Substitutions in a minibinder against a bacterial DUF192 domain-containing protein

The starting design was a 94-residue minibinder that met its target, a bacterial DUF192 domain-containing protein, with the face of a sheet and a C-terminal tail. Nothing was measured experimentally; all structures and effects on binding are computational predictions.

Target: MNFFQTFLLLWLVGPLLQAGGLAKLTIGDHALVVELATEPQEQVNGLMNRASLNADHGMLFIFPQPKQAYFWMHNTSIPLDVAFLDPDGTILEILPLVPFEEKRVVSKSSQVAYAIETNRDWFASRNIKAGDQVKGLPRN

Starting design: MKSYEVKLSEAKDFLEKAGIKNVEVLGKVFAILVEDLDEELQEELVELVEEAGQDPEELRELFENDPEGSITGMVQEDEDGELVVTFYPDPVLN

Computed backbone of the complex, before any changes:
């Protein structure tokens, strides 16, 4: 492999590996490892058809423009909560997501830039609530 | 807020043209990117919704105002057991 091809491969693979899978978020003293959902199909799929989610794992949804967010639990068996965040990473609200419920859960705000899904009660058991700041968010 | 229900038999040609395959799977969920629909396909979807007796206002607003947007689609059964596709011009996420 020539020198030029080596630089190109390392450059393209390196950023994608760091950006393409997982991120670590911090809320107060608590860490959460999230899968990233940035592409529309990833966001539509979410945690559908998963048997479980590790205790300190979640999914981070990143929206290119702030919006009102609509969530459901179609084919989703894991009891979850969803936190809606503004562009600054401030939690606006946290709502339960009931397994298999197809009635939409809708954010009150139209300024949602991120959403975080966790196992049910992950936020509450850590006394995390609206107004708290999430650190470690990727640029949206 | 708005959703549009269309018989799957009537939507199949549109879905294939939009790149959605294997649509006769109950419970299938998919995304259609606005940028993947040319003006002709956008108008086809509007016409499908109108022919089903529904007001496509939010669909037209999506196409006019959000070229980076997407539509969530789901294959469901209606009350008679017929397969339908429900289109959500505001994406519904999981």
């Amino acid at each position: 492999m020539n020198f030029f091809q080596t630089f190109l491969l390392l450059w393209l693979v390196g950023p994608l590996l760091q950006a393409g899978g997982l991120a670590k978020l911090t809320i107060g003293d608590h860490a959460l490892v999230v899968e990233l959902a940035t592409e529309p199909q990833e966001q539509v799929n979410g945690l559908m058809n998963r048997a479980s989610l590790n205790a300190d794992h979640g999914m981070l949804f990143i929206f290119p423009q702030p919006k009102q967010a609509y969530f459901w639990m179609h084919n989703t068996s894991i009891p979850l909560d969803v936190a809606f965040l503004d562009p600054d990473g401030t939690i606006l609200e946290i709502l339960p997501l009931v397994p298999f419920e197809e009635k939409r859960v809708v954010s009150k705000s139209s300024q949602v830039a991120y959403a975080i899904e966790t196992n049910r009660d992950w936020f509450a058991s850590r006394n995390i609530k609206a107004g708290d700041q999430v650190k470690g968010l990727p640029r949206n | 807020m708005k959703s549009y229900e269309v018989k799957l038999s009537e939507a199949k040609d549109f879905l294939e043209k939009a790149g959605i395959k294997n649509v006769e799977v109950l419970g299938k969920v998919f995304a259609i990117l606005v940028e993947d629909l040319d003006e002709e396909l956008q108008e086809e979807l509007v016409e499908l919704v109108e022919e089903a007796g529904q007001d496509p206002e939010e669909l037209r607003e999506l196409f006019e105002n959000d070229p980076e947007g997407s539509i969530t689609g789901m294959v469901q059964e209606d009350e008679d057991g017929e397969l339908v596709v429900t289109f959500y011009p505001d994406p519904v996420l999981n």

The binder's second strand ran from G27, whose backbone hydrogen-bonded to target H74, through V29 to A31 and L33, which lay against target P40. Binder S70 also touched P40, while binder M74 and Y88 rested on target W72. In the tail, V92 lay over target Y70, W72 and R104, and L93 reached into a pocket formed by target Q43, F61, F63 and F71. Backbone hydrogen bonds tied L93 to target Y70 and W72, and N94 to target Q43.

Each mutant was made from, and compared with, the best design so far, called the incumbent. All substitutions were in the binder.

1. M1F+V29T was less likely to bind than the starting design, by the model. N-terminal M1 had touched target Y70, and V29 had covered target V44, W72 and H74. Threonine puts a hydroxyl where valine has a methyl, and phenylalanine is stiffer than methionine, but the mutant could not be placed reliably and neither change could be singled out.

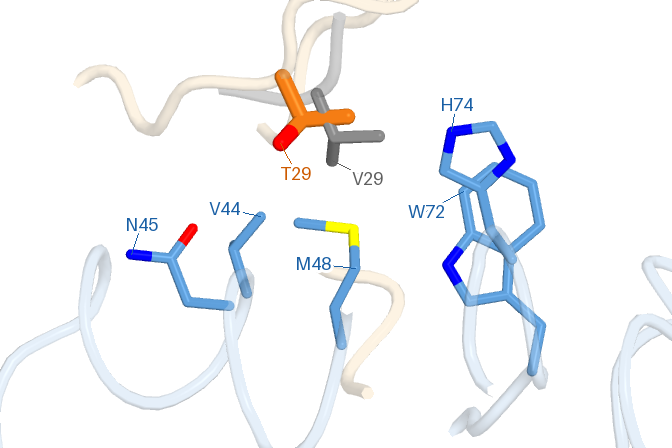
V29T near target V44, W72 and H74, with the old side chain gray, the new one orange and target residues blue, as in all close-ups. Dashes in these pictures mark polar contacts in a single prediction; some don't hold up in repeat predictions, and the text doesn't count them.

2. N94D made binding far less likely in the model. The terminal asparagine had lain against target W72 and hydrogen-bonded to target T76 and the H74 backbone. No dependable pose emerged for aspartate, which has nearly the same shape but lacks the amide donor. A second negative charge beside the chain's terminal carboxylate may have been hard to accommodate.

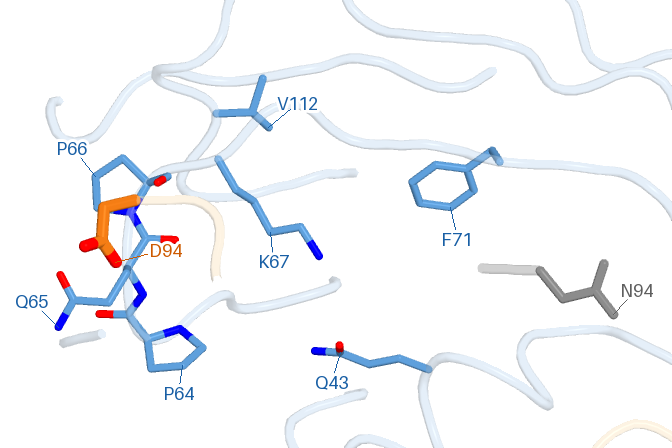
N94D laid onto the incumbent's pose, with target Q43, K67 and F71.

3. With P91Y+N94G, the predicted likelihood of binding fell. P91 had only grazed target K67 and Y70, but proline restrains a backbone, and glycine removed the side chain that had met target W72 and T76. A looser tail is one possible explanation, although the mutant's position was too uncertain to confirm it.

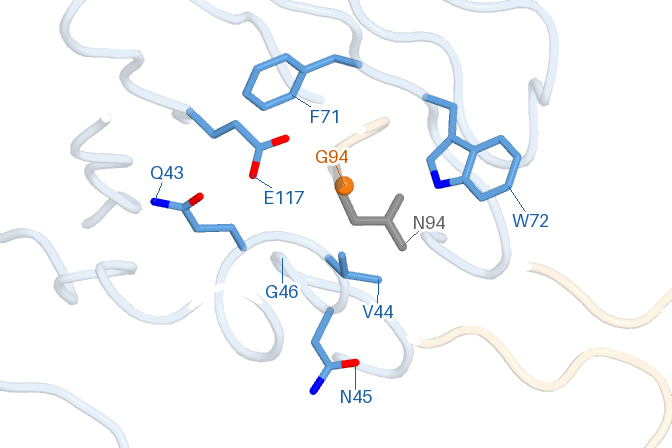
N94G with target Q43, V44 and W72.

4. A31V also left the design less likely to bind, by the model. This strand alanine had sat against target P40, its backbone hydrogen-bonded to target Q41. The new contacts could not be trusted, but a branched side chain may have been too large for so close an approach to the target's helix.

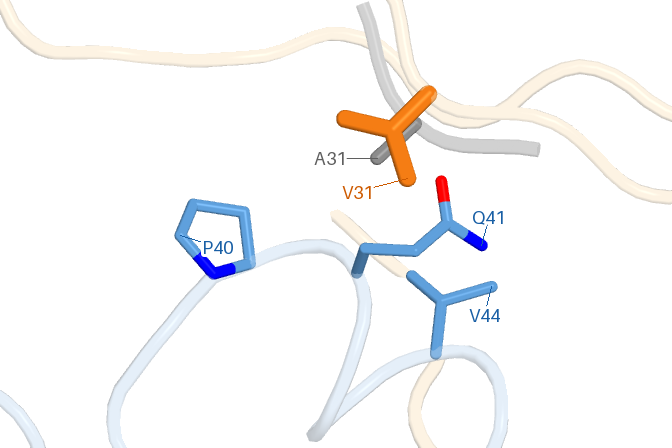
A31V beside target P40, Q41 and V44.

5. V29A+L93H+N94T was far more likely to bind, by the model, and became the incumbent. A29 withdrew to light contact with the target. H93 kept leucine's pocket contacts and backbone pairing and added a hydrogen bond to target K67. T94 gave up the bonds to target H74 and T76, but hydrogen-bonded to target W72 and the V44 backbone and touched target M48. The tail seemed better anchored, though the credit could not be divided among the substitutions.

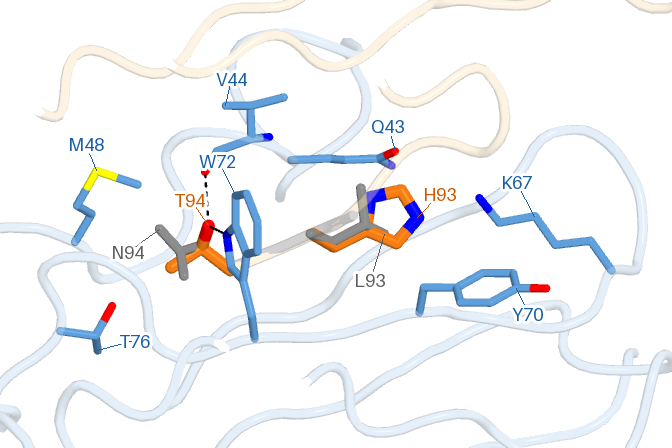
N94T and L93H among target Q43, V44, M48, K67 and W72.

6. The model rated M1D+V92E far less likely to bind. M1 and V92 had both rested on target Y70 and R104, and V92 also on F71 and W72. Acids might seem suitable partners for the arginine, yet no credible complex resulted. Losing nonpolar cover over these aromatic rings may have outweighed any attraction between charges.

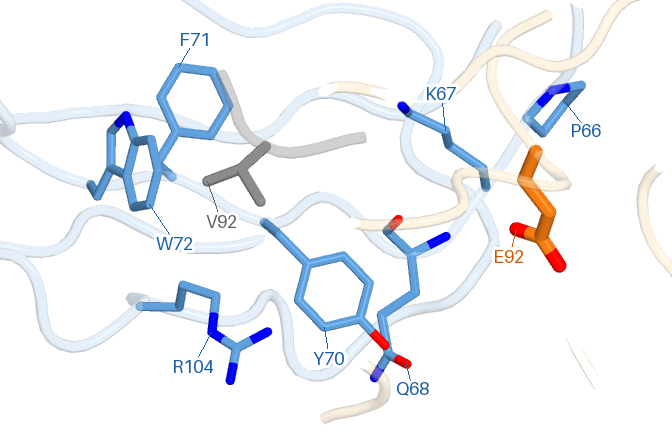
V92E laid onto the incumbent's pose, with target Y70, F71, W72 and R104.

7. For G27A+Y88L+T94E, modelled binding was much less likely. The G27 backbone had bonded to target H74 and N75, Y88 on the fourth strand had touched target W72 and R104, and T94 had secured the tail's end. The mutant's placement was uncertain, and any of the changes could have been responsible. Like N94D, it put an acidic side chain at the terminus.

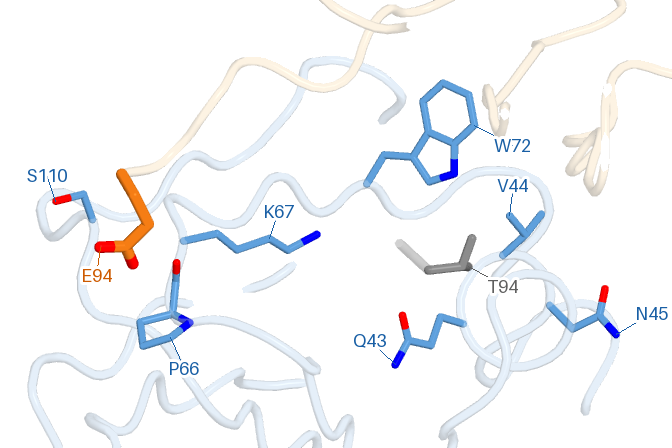
T94E laid onto the incumbent's pose, with target Q43, V44 and W72.

8. A31S+H93Q sharply reduced the computed chance of binding. Serine brought a hydroxyl to the nonpolar contact with target P40, and glutamine replaced the ring lying among target F61, F63 and F71. Both sites may have disfavored these polar replacements, but without a reliable pose that remained conjecture.

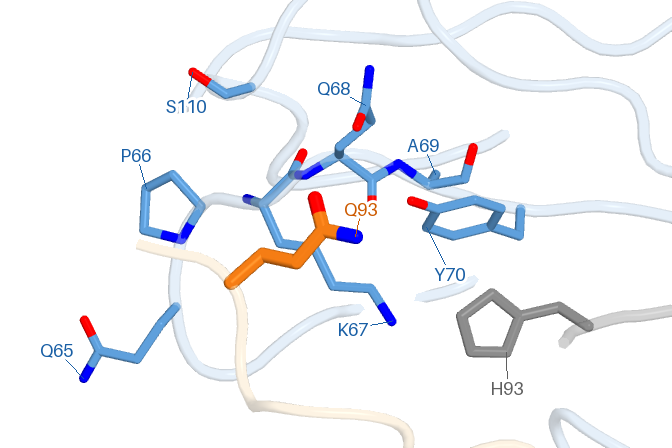
H93Q laid onto the incumbent's pose, with target K67, Q68 and Y70.

9. M1S+F30H proved far less likely to bind in the model, which found no convincing placement. Serine was probably too short to reproduce methionine's contacts with target Y70 and R104. F30 had only brushed target Q41 and V44, so any cost of histidine there may have arisen within the binder's own fold.

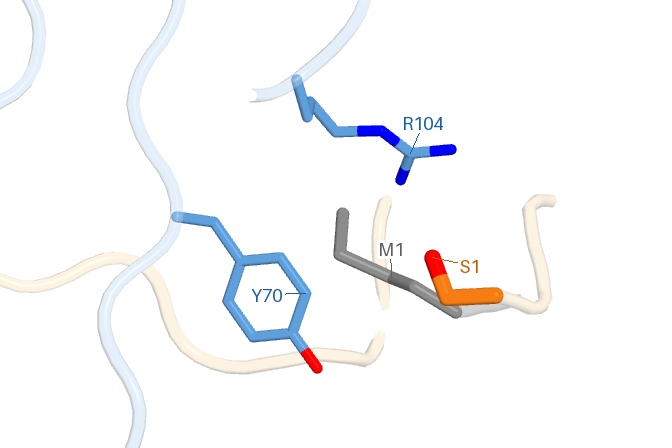
M1S laid onto the incumbent's pose, with target Y70 and R104.

10. M74F alone made predicted binding far less likely. On the binder's third strand, methionine had fitted against target W72 and H74. Aromatic neighbors did not guarantee room for another ring: the mutant could not be positioned with confidence, perhaps because this spot needed methionine's narrower, more flexible chain.

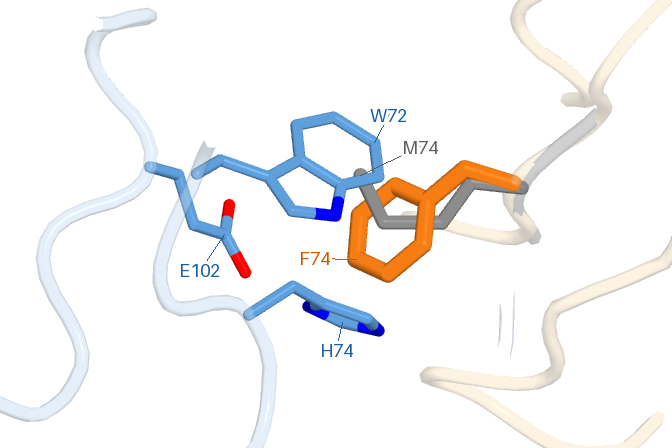
M74F laid onto the incumbent's pose, with target W72, H74 and E102.

11. M1Q+H93M was more likely to bind, by the model, and replaced the incumbent. Q1 stayed against target Y70 and now hydrogen-bonded to target R104. M93 retained the pocket contacts and backbone pairing but lost histidine's bond to target K67, which formed a salt bridge with binder D90. The new polar links may have helped, as may a more hydrophobic pocket residue; they were not tested separately.

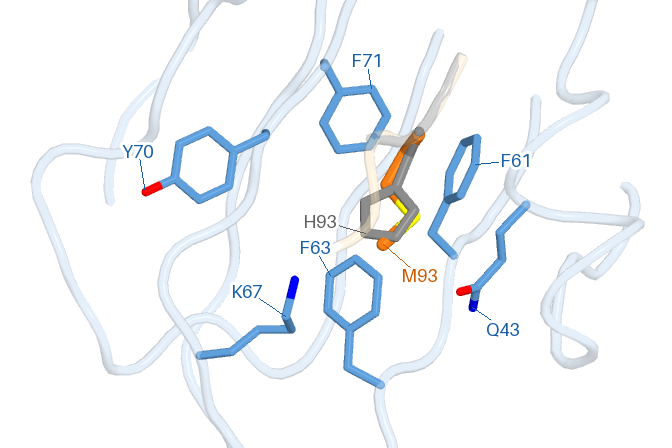
H93M with target Q43, F61, F63, K67 and F71.

12. V92I+M93L lowered the modelled likelihood of binding greatly. I92 still met target Y70, F71, W72 and R104, and L93 kept methionine's pocket partners and backbone bonds. The contacts therefore did not explain the loss, and these conservative changes may have disturbed finer details of fit.

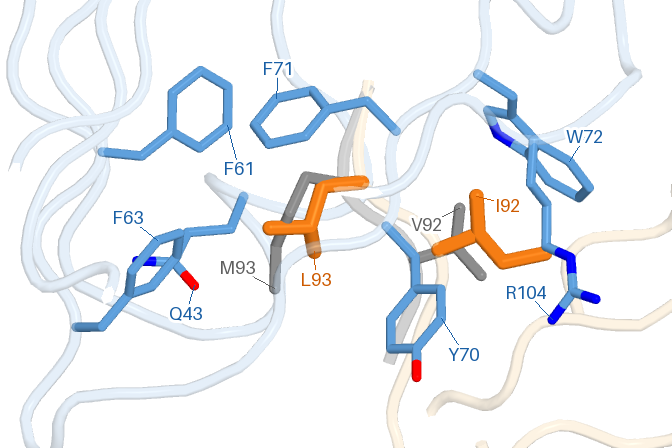
M93L and V92I with target F61, F63, Y70, F71 and W72.

13. Q1K+S70G+D90E came out far less likely to bind, by the model, with no trustworthy pose. Lysine placed a positive charge where glutamine had bonded to target R104. Glycine removed the third-strand side chain touching target P40, and glutamate lengthened the acid paired with target K67. Each was a plausible source of the loss.

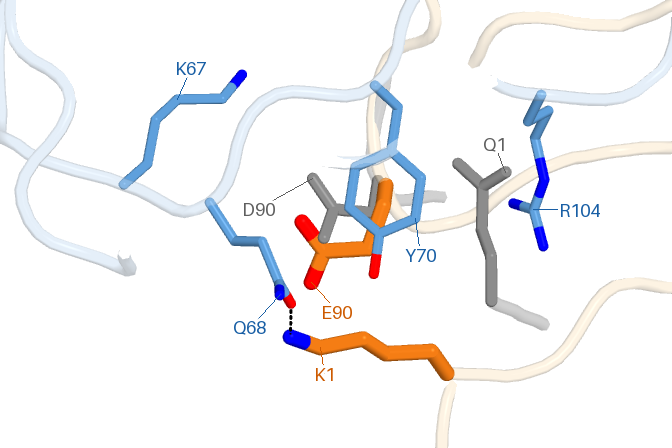
D90E and Q1K with target K67, Y70 and R104.

14. M93Y raised the predicted likelihood of binding and was carried forward. Tyrosine preserved the contacts with target Q43, F61, F63 and F71 and the backbone pairing, while adding contact and a hydrogen bond with target K67. Binder D90 kept its salt bridge to that lysine. As the only substitution, Y93 earned the credit, probably because its ring suited the aromatic pocket while its hydroxyl could reach a polar partner.

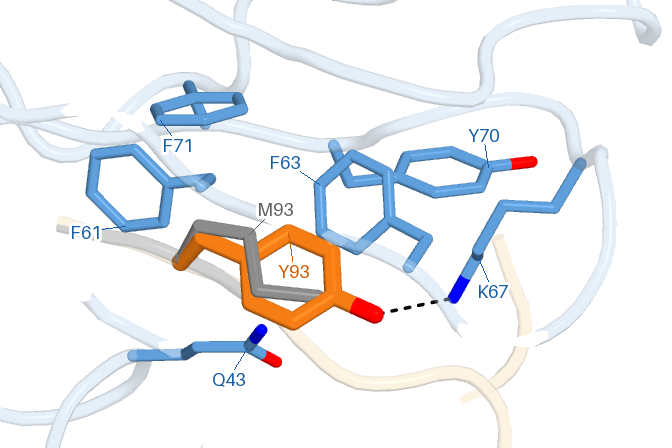
M93Y among target Q43, F61, F63, K67 and F71.

15. By the model, G27D was less likely to bind. Aspartate kept the backbone bond to target H74 and added contact with that residue, and binder Q76 gained a hydrogen bond to target E102. These additions did not account for the decline. Glycine's backbone freedom may have mattered, or the new charge may have been costly to shield from water.

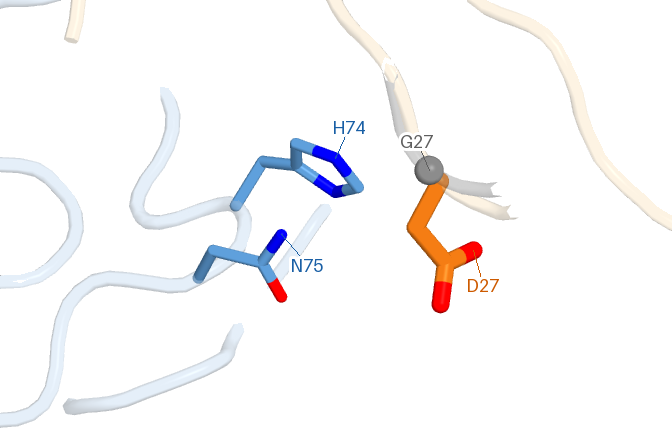
G27D beside target H74 and N75.

16. Q1K+Y93W reduced the chance of binding in the model. W93 extended to target A69 and hydrogen-bonded to target Q43, but lost the bond to K67, and binder D90 lost its salt bridge as well. K1 bonded to target R104 through the backbone, and binder Y88 gained contact with that arginine. Weaker engagement of K67 may have outweighed the gains, although the lysine substitution could also have contributed.

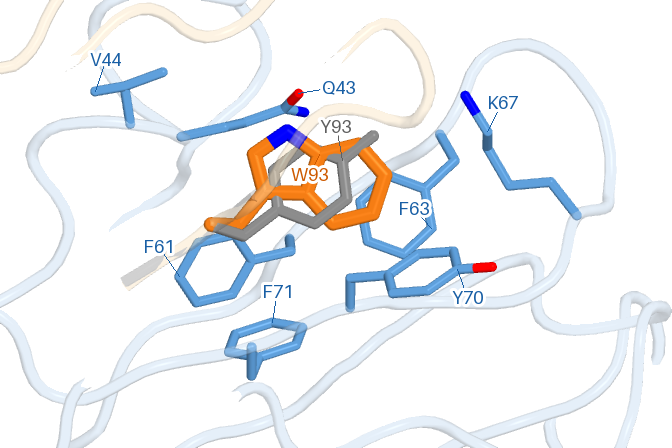
Y93W with target Q43, F61, F63, K67 and F71.

17. Y93L was predicted to be less likely to bind. Leucine kept the pocket and backbone interactions but no longer reached target K67, supporting the value of tyrosine's length and hydroxyl. This mutant differed from mutant 12 only in having valine at position 92, and it fell less far against a better incumbent, suggesting that V92I had contributed to that earlier loss.

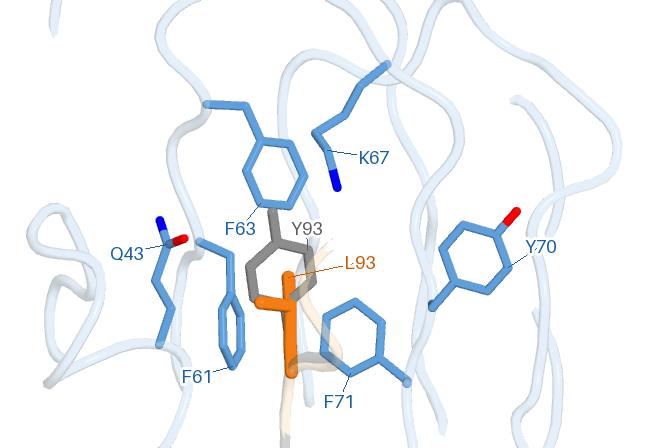
Y93L with target Q43, F61, F63, K67 and F71.

18. With Q1Y+D90Y+T94S, binding became far less likely, by the model. Y1 touched target Y70 and V106 but lost the bond to R104, while Y90 bonded to R104 and gave up the K67 salt bridge. S94 kept threonine's hydrogen bonds but lost its nonpolar contact with target W72. Binder G27 and A29 gained contacts with target N75 and M48, respectively, whereas binder S70 left target P40 and V92 left target F71. The interface had apparently shifted, and no single substitution could be blamed.

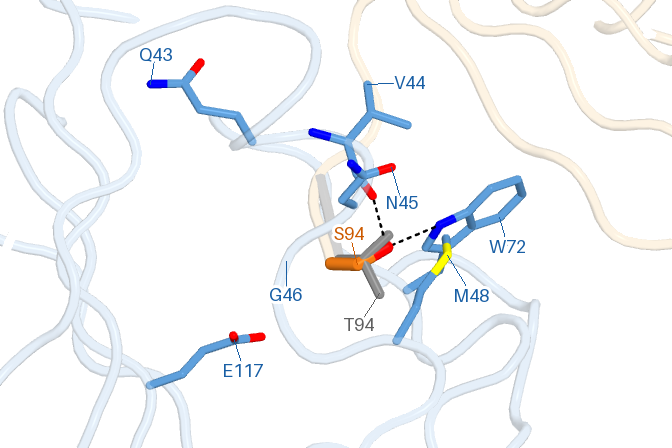
T94S with target Q43, V44, M48 and W72.

The best design overall was mutant 14, which carried M1Q+V29A+L93Y+N94T relative to the start. The model placed it confidently and rated it far more likely to bind than the starting design.

Final design: QKSYEVKLSEAKDFLEKAGIKNVEVLGKAFAILVEDLDEELQEELVELVEEAGQDPEELRELFENDPEGSITGMVQEDEDGELVVTFYPDPVYT

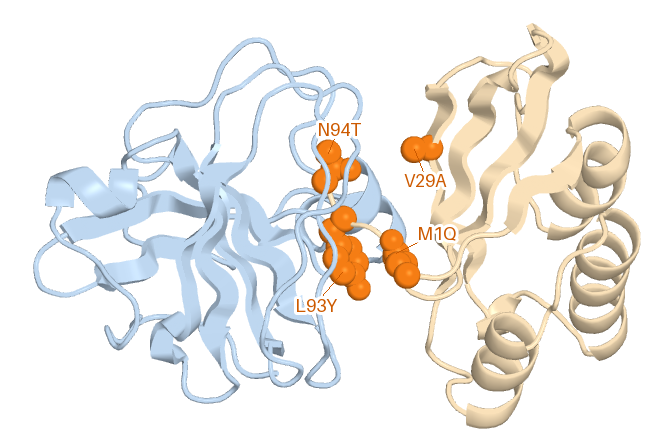
The final complex, with the target pale blue, the binder pale orange and side chains that differ from the start shown as orange spheres.

For this target, the predictions favored a binder tail paired through its backbone with target Y70, W72 and Q43. Position 93 did best with tyrosine, which filled the pocket at target F61, F63 and F71 and also reached K67. Around it, the favored design had valine at 92 over the target's aromatic rings, aspartate at 90 opposite target K67, and threonine at 94 offering both a hydroxyl and a methyl near target V44, M48 and W72. Glutamine at 1 supplied a neutral partner for target R104. The support for these flanking residues came largely from combined substitutions and was less direct.

On the sheet, the predictions favored glycine at 27 beside target H74, alanine at 31 against target P40, and flexible methionine at 74 against target W72 and H74, with alanine at 29 and tyrosine at 88 completing that face. They argued against an acid at 27 or 94, extra bulk at 31, a rigid ring at 74 and, more tentatively, isoleucine or glutamate at 92. Additional contacts alone did not make predicted binding more likely.